Interviewer: The target is a HEAT repeat domain-containing protein from Scytonema sp. UIC 10036: MRAEVVQELARSFKDDPDTLTILKANTNADDWKVRVVALRELARGFKDDPDTFTILKDYAKCNDSNIQKVALRELARGFKNDPDILNILKACASSDDSKVQKAALRELARGFKIDIQKDKELLKEIRQL

The starting nanobody is: QVQLVESGGGSVQAGGSLRLSCAASGNTKSILAMGWFRQGPGKEREGVASIGVYAGSKYYTDSVKGRFTISQDNAKNTIYLQMNSLKPEDTAMYFCAGARTARPYLTNVDEVDYWGRGTQVTVSS

This is the structural model for those sequences.
Amino acid sequence: MRAEVVQELARSFKDDPDTLTILKANTNADDWKVRVVALRELARGFKDDPDTFTILKDYAKCNDSNIQKVALRELARGFKNDPDILNILKACASSDDSKVQKAALRELARGFKIDIQKDKELLKEIRQL
Amino acid sequence: QVQLVESGGGSVQAGGSLRLSCAASGNTKSILAMGWFRQGPGKEREGVASIGVYAGSKYYTDSVKGRFTISQDNAKNTIYLQMNSLKPEDTAMYFCAGARTARPYLTNVDEVDYWGRGTQVTVSS
């Protein structure tokens, strides 16, 4: 299924129960662009489904920096109040993958300033972005 | 340097149940997804179920949805496959699999980094 079809389905047919099933299946699509769109639409439109948070957390730990960045952004912005999110972002801020590291640092700086205000090393890394 | 050891296979009549276990040992922190593949007589090895080990996201192939349940015990580095309502078509060698993967779903044999030796499941009519 093409990425633009997945996006249109998620937005135009949100109340159809098949939409959620299709989105979950497309988080496992062979095309990484389809996976990104499915993850993003799942995260933004279906926060109430318990699989949404679980899938996003597992993708934050996967071995693909492009998908990890999407998961980190959606977790940080849609699930901020869950204590796991700060821990995930801090762990990813120490990633050997610089794309993942920078994505995590940006999300920490954007939405978690109070939570990290006493962490001098983390604040130093953020300023070096 | 990762070893995967399966157990729980055997013979059962159609409609029966079996529970497979797979214990991982060695450098298990490198594993991001685990799952089960199976290979029937004259068939290619195919994905059955997988689980993302960090948060537990699950995937099932269509032919087993509603009948099979994958689960994990992270304290024991072990995954399980509960197989209910077994059919003769489920007869296969079942292999535990582990990987550092681009996604928390093991659906393609090329994505697998570690294989177990397999455990036979036989479902008679």

Designer: Every structure, gain and loss here is a computational estimate, not a measurement.

Interviewer: Numbering each chain sequentially, the first step is Ala102→Gly with Glu111→Gln, in the binder's CDR3. Ala102 grazes target Tyr59 and Cys62 through Asp64; Glu111 has no steady partner.

Designer: The pair comes out far ahead in the prediction and is kept. Gly102 hydrogen-bonds backbone to backbone with target Cys62, and Gln111 bonds to target Asn28. Losing the methyl may let the loop approach, though either mutation could be responsible.

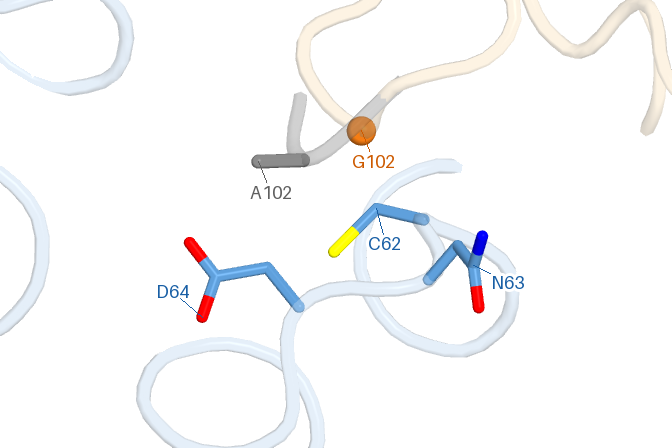
Ala102→Gly, with the old side chain gray, the new orange, and target Cys62, Asn63 and Asp64 blue. Here and below, any dashes link polar atoms that lie close in one sampled model; only those that persist from model to model count as bonds in the text.

Interviewer: What about Val53→His, Ser57→Asp and Tyr105→Phe? In CDR2, Val53 brushes target Asp58 and Ser57 hydrogen-bonds to it; in CDR3, Tyr105 rests on target Lys24, Asn28 and Ile55.

Designer: They underperform badly in silico, with no reliable binding pose. Asp57 may be repelled by target Asp58, but its effect isn't isolated.

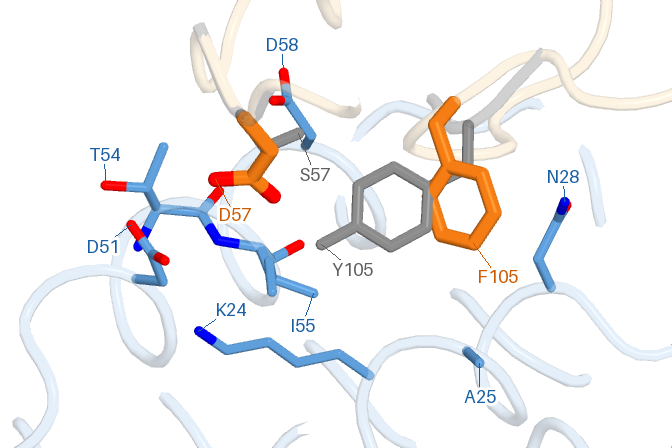
Tyr105→Phe and Ser57→Asp, overlaid on the earlier pose near target Asn28, Ile55 and Asp58.

Interviewer: And Tyr54→His, Thr101→Tyr and Arg103→Lys? Tyr54 lies against target Lys57, Lys61 and Ile88, Thr101 skims target Cys62, and Arg103 forms a salt bridge with target Asp30.

Designer: These are predicted to be strongly deleterious, and no convincing complex forms. Histidine offers less packing surface, and lysine may miss arginine's bonds to the target backbone at Asn28 and Ala29.

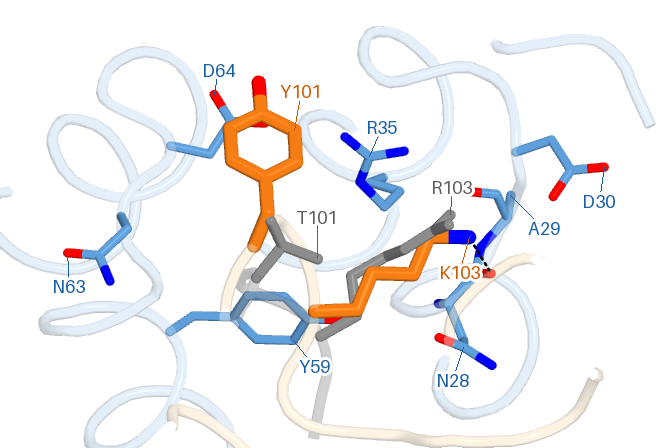
Arg103→Lys and Thr101→Tyr, with target Asn28, Asp30 and Asn63.

Interviewer: Next is Pro104→Ile alone. This CDR3 proline sits against target Asp58 and Tyr59.

Designer: It falls far behind in the prediction, without a dependable pose. In this sequence, the loop may rely on proline's rigidity.

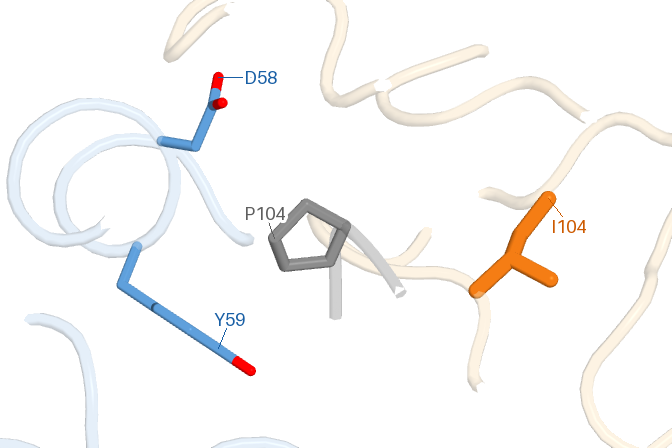
Pro104→Ile, overlaid on the earlier pose beside target Asp58 and Tyr59.

Interviewer: How does Ser57→His fare? Besides bonding to target Asp58, the serine touches target Thr54 and Ile55.

Designer: It underperforms in silico. Histidine reaches target Asp51 and keeps the backbone bond to Asp58, but the side-chain bond disappears. A small hydroxyl probably suits that carboxylate better.

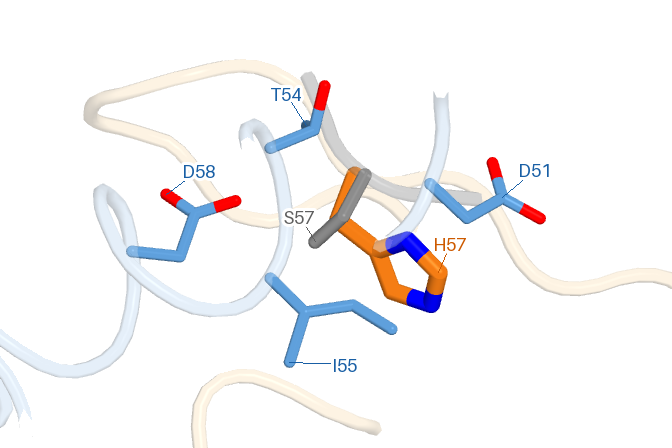
Ser57→His among target Asp51, Thr54, Ile55 and Asp58.

Interviewer: Then come Ser57→Tyr, Ala99→Gln and Pro104→Gly. Ser57 and Pro104 both meet target Asp58, while Ala99 makes no lasting contact.

Designer: The set is predicted to be highly deleterious, leaving no credible pose. Tyrosine may crowd the serine's site, and glycine may loosen CDR3.

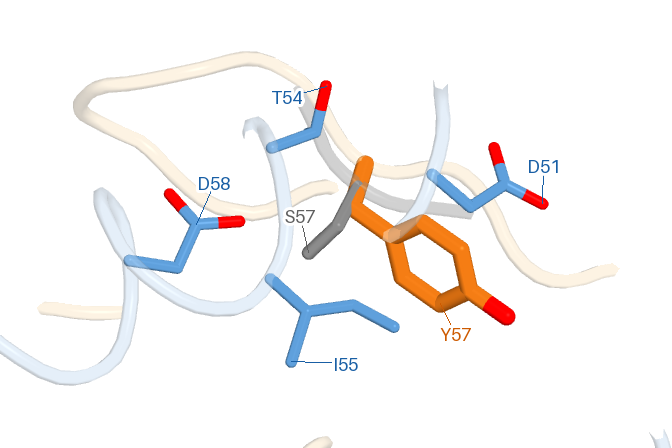
Ser57→Tyr, with target Asp51, Thr54, Ile55 and Asp58.

Interviewer: What of Tyr54→Lys, Gly56→Tyr and Gly102→Leu? The backbones of Tyr54 and Gly56 bond to target Asp58, and that of Gly102 to target Cys62.

Designer: They come out far behind in the prediction, with placement uncertain. Bulky replacements for glycine could obstruct those close backbone approaches, and the lysine would face target lysines.

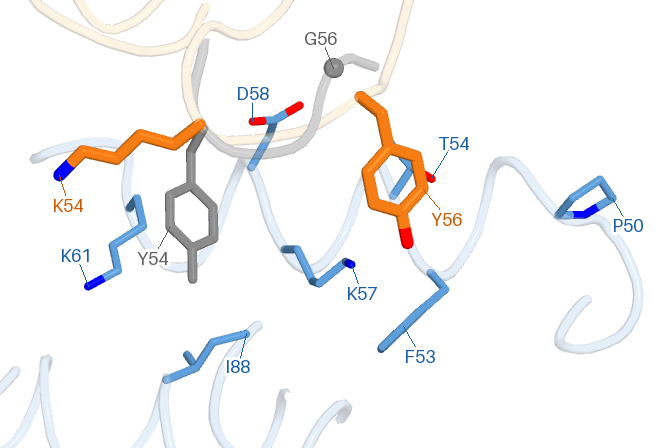
Tyr54→Lys and Gly56→Tyr, overlaid on the earlier pose near target Lys57, Asp58 and Lys61.

Interviewer: Now take Leu32→Asn, Thr101→Arg and Pro104→Ile. Leu32, in CDR1, leans on target Cys62 and Asn63; Thr101 grazes that cysteine, and Pro104 meets target Asp58 and Tyr59.

Designer: This outperforms in silico and becomes the best design so far. Asn32 hydrogen-bonds to target Asn63 and the Cys62 backbone, Arg101 bonds to the target's Asn63 backbone, and Ile104 extends the packing to target Ile55. Since isoleucine fares poorly alone, the new polar anchors may be what lets it fit.

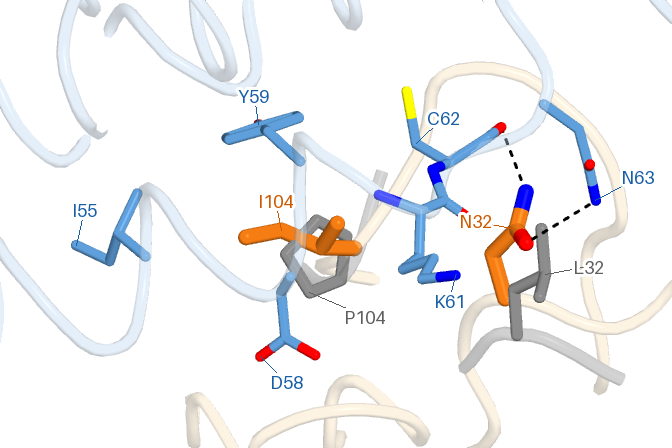
Leu32→Asn and Pro104→Ile, with target Ile55, Tyr59, Cys62 and Asn63.

Interviewer: What does the reversal, Ile104→Pro, do? The isoleucine covers target Ile55, Asp58 and Tyr59.

Designer: It is predicted to be deleterious. Proline loses target Ile55, and binder Ser57 trades its bonds to the target's Thr54 and Ile55 backbone for packing. The preferred residue at 104 evidently depends on the surrounding sequence.

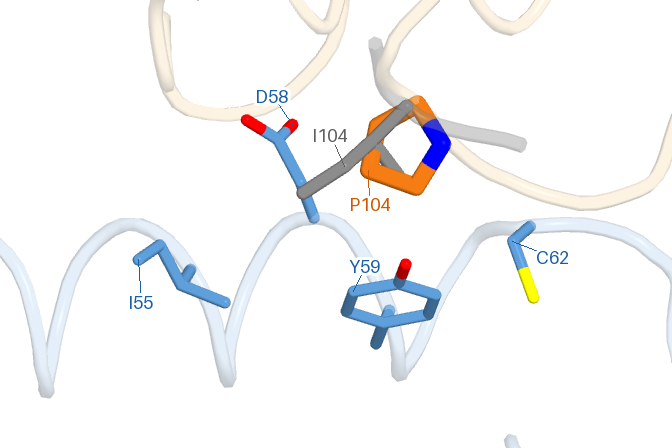
Ile104→Pro beside target Ile55, Asp58 and Tyr59.

Interviewer: And Ile104→Glu, on that same patch?

Designer: Glutamate underperforms severely in silico, giving no trustworthy pose. It would put a negative charge beside target Asp58, probably sacrificing hydrophobic packing too.

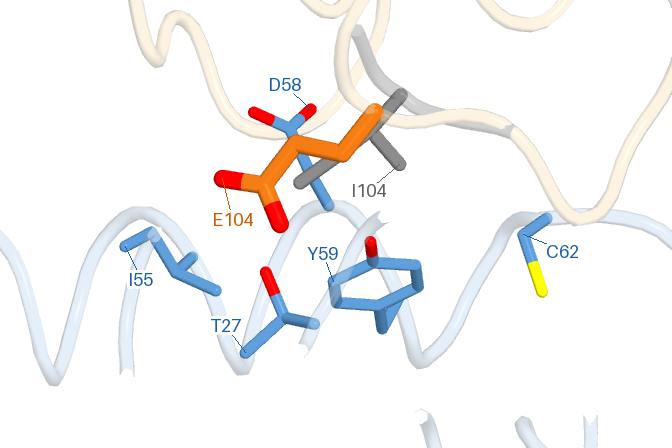
Ile104→Glu, overlaid on the earlier pose by target Ile55, Asp58 and Tyr59.

Interviewer: How about Tyr54→Lys by itself? The ring lies along target Lys57, Lys61 and Ile88.

Designer: The prediction puts it far behind, with no settled complex. The ring likely suits the hydrocarbon parts of those side chains, whereas another lysine brings repulsion.

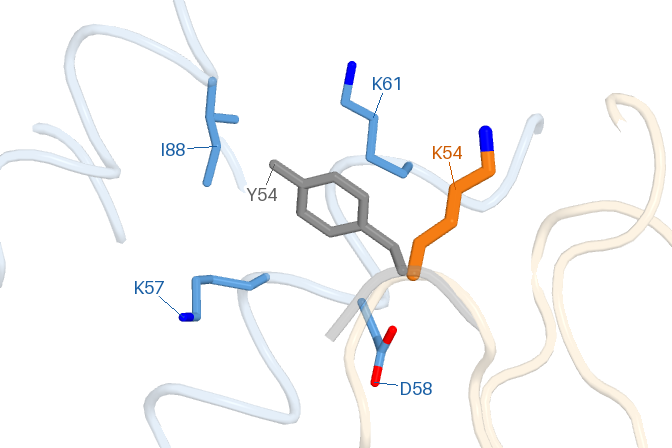
Tyr54→Lys, overlaid on the earlier pose by target Lys57, Lys61 and Ile88.

Interviewer: The next step is Gly102→Pro, where glycine's backbone bonds to target Cys62.

Designer: That comes out behind in the prediction. Proline touches target Arg35 and Asp64, but hydrogen bonds vanish from binder Asn32 to target Asn63, and from binder Arg103 and Thr107 to target Asn28. Its ring may distort the loop.

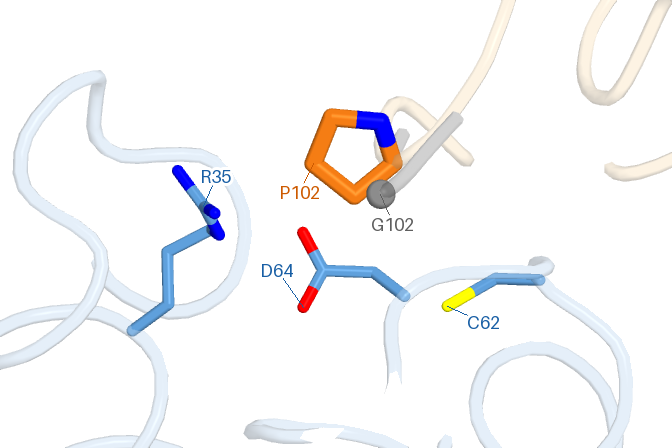
Gly102→Pro, with target Arg35, Cys62 and Asp64.

Interviewer: Consider Asn32→Asp, Arg100→Asp and Ile104→Trp. Asn32 bonds to target Cys62 and Asn63, which Arg100 only brushes; Ile104 occupies its patch by target Tyr59.

Designer: Together they are predicted to be strongly deleterious. Both aspartates bond to target Asn63, but Trp104 misses target Asp58, binder Gly102 loses target Cys62, and binder Tyr105 leaves target Ile55. Tryptophan's bulk may displace CDR3, though the added charges could also matter.

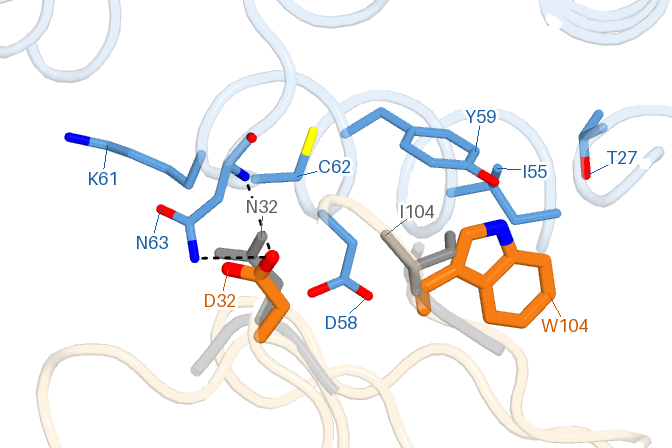
Ile104→Trp and Asn32→Asp, with target Ile55, Tyr59, Cys62 and Asn63.

Interviewer: What about Gly52→Glu with Ile104→Gln? Gly52, in CDR2, just reaches target Asp58, which Ile104 lies against.

Designer: They underperform heavily in silico, and no clear pose emerges. An acid near target Asp58 and an amide on a hydrophobic patch are both plausible causes.

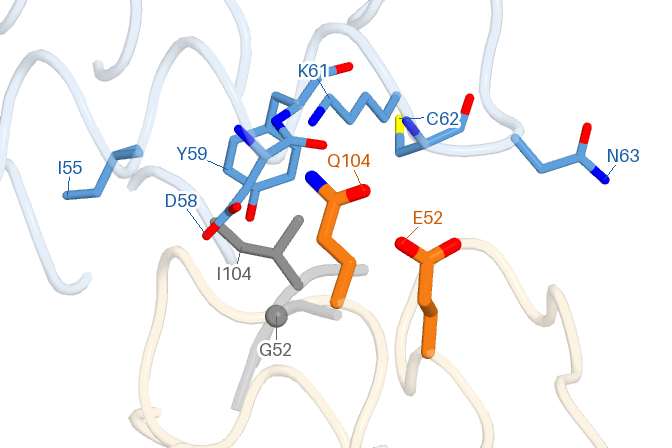
Ile104→Gln and Gly52→Glu near target Ile55, Asp58 and Tyr59.

Interviewer: And Ala55→Ser? This CDR2 alanine nestles against target Lys57 and Asp58, bonding to the latter through its backbone.

Designer: It lands far behind in the prediction, lacking a reliable pose. The contacts don't explain so large an effect from an added hydroxyl.

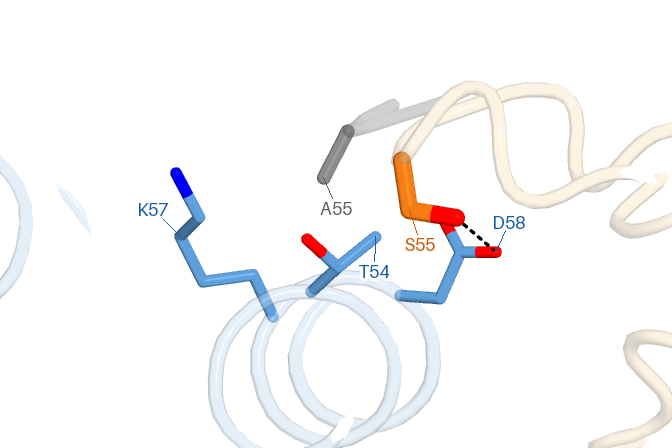
Ala55→Ser beside target Thr54, Lys57 and Asp58.

Interviewer: What happens with Tyr105→Phe alone? The tyrosine now rests on target Asn28 and Ile55.

Designer: It is predicted to be beneficial and is kept. Phenylalanine touches the same residues, so the contacts don't explain the gain; perhaps the hydroxyl is costly to bury. Its earlier poor showing may reflect the accompanying mutations.

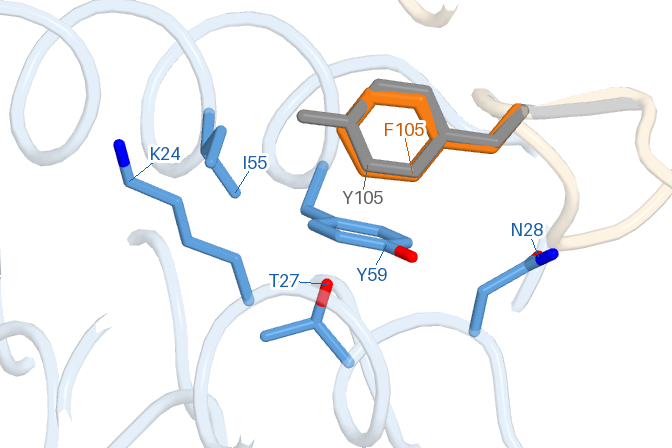
Tyr105→Phe, with target Lys24, Asn28 and Ile55.

Interviewer: Which design is best overall?

Designer: The one carrying Leu32→Asn, Thr101→Arg, Ala102→Gly, Pro104→Ile, Tyr105→Phe and Glu111→Gln, which far outperforms the start in silico: QVQLVESGGGSVQAGGSLRLSCAASGNTKSINAMGWFRQGPGKEREGVASIGVYAGSKYYTDSVKGRFTISQDNAKNTIYLQMNSLKPEDTAMYFCAGARRGRIFLTNVDQVDYWGRGTQVTVSS

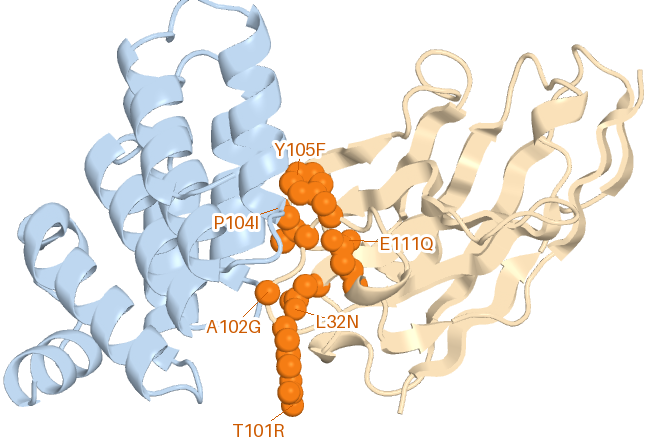
The final complex, with the target pale blue, the binder pale orange and side chains differing from the start as orange spheres.

Interviewer: What does this target want from a binder?

Designer: The predictions favor a CDR2 that surrounds target Asp58 with backbone hydrogen bonds from binder positions 54 to 57. That goes with an aromatic Tyr54 against the target's lysines, compact Ala55 and Gly56, and Ser57's small hydroxyl.

Elsewhere on the binder, they favor a neutral amide at 32 and glycine at 102 for bonding around target Cys62 and Asn63, and arginine at 103 for target Asn28 and Asp30. Hydrophobic Phe105 and Ile104 cover target Ile55, though Ile104 is favored only once binder Asn32 and Arg101 are present.

They disfavor acids near target Asp58, lysine facing target Lys57 and Lys61, larger residues at the small CDR2 positions, proline at binder 102, and polar or oversized side chains at binder 104.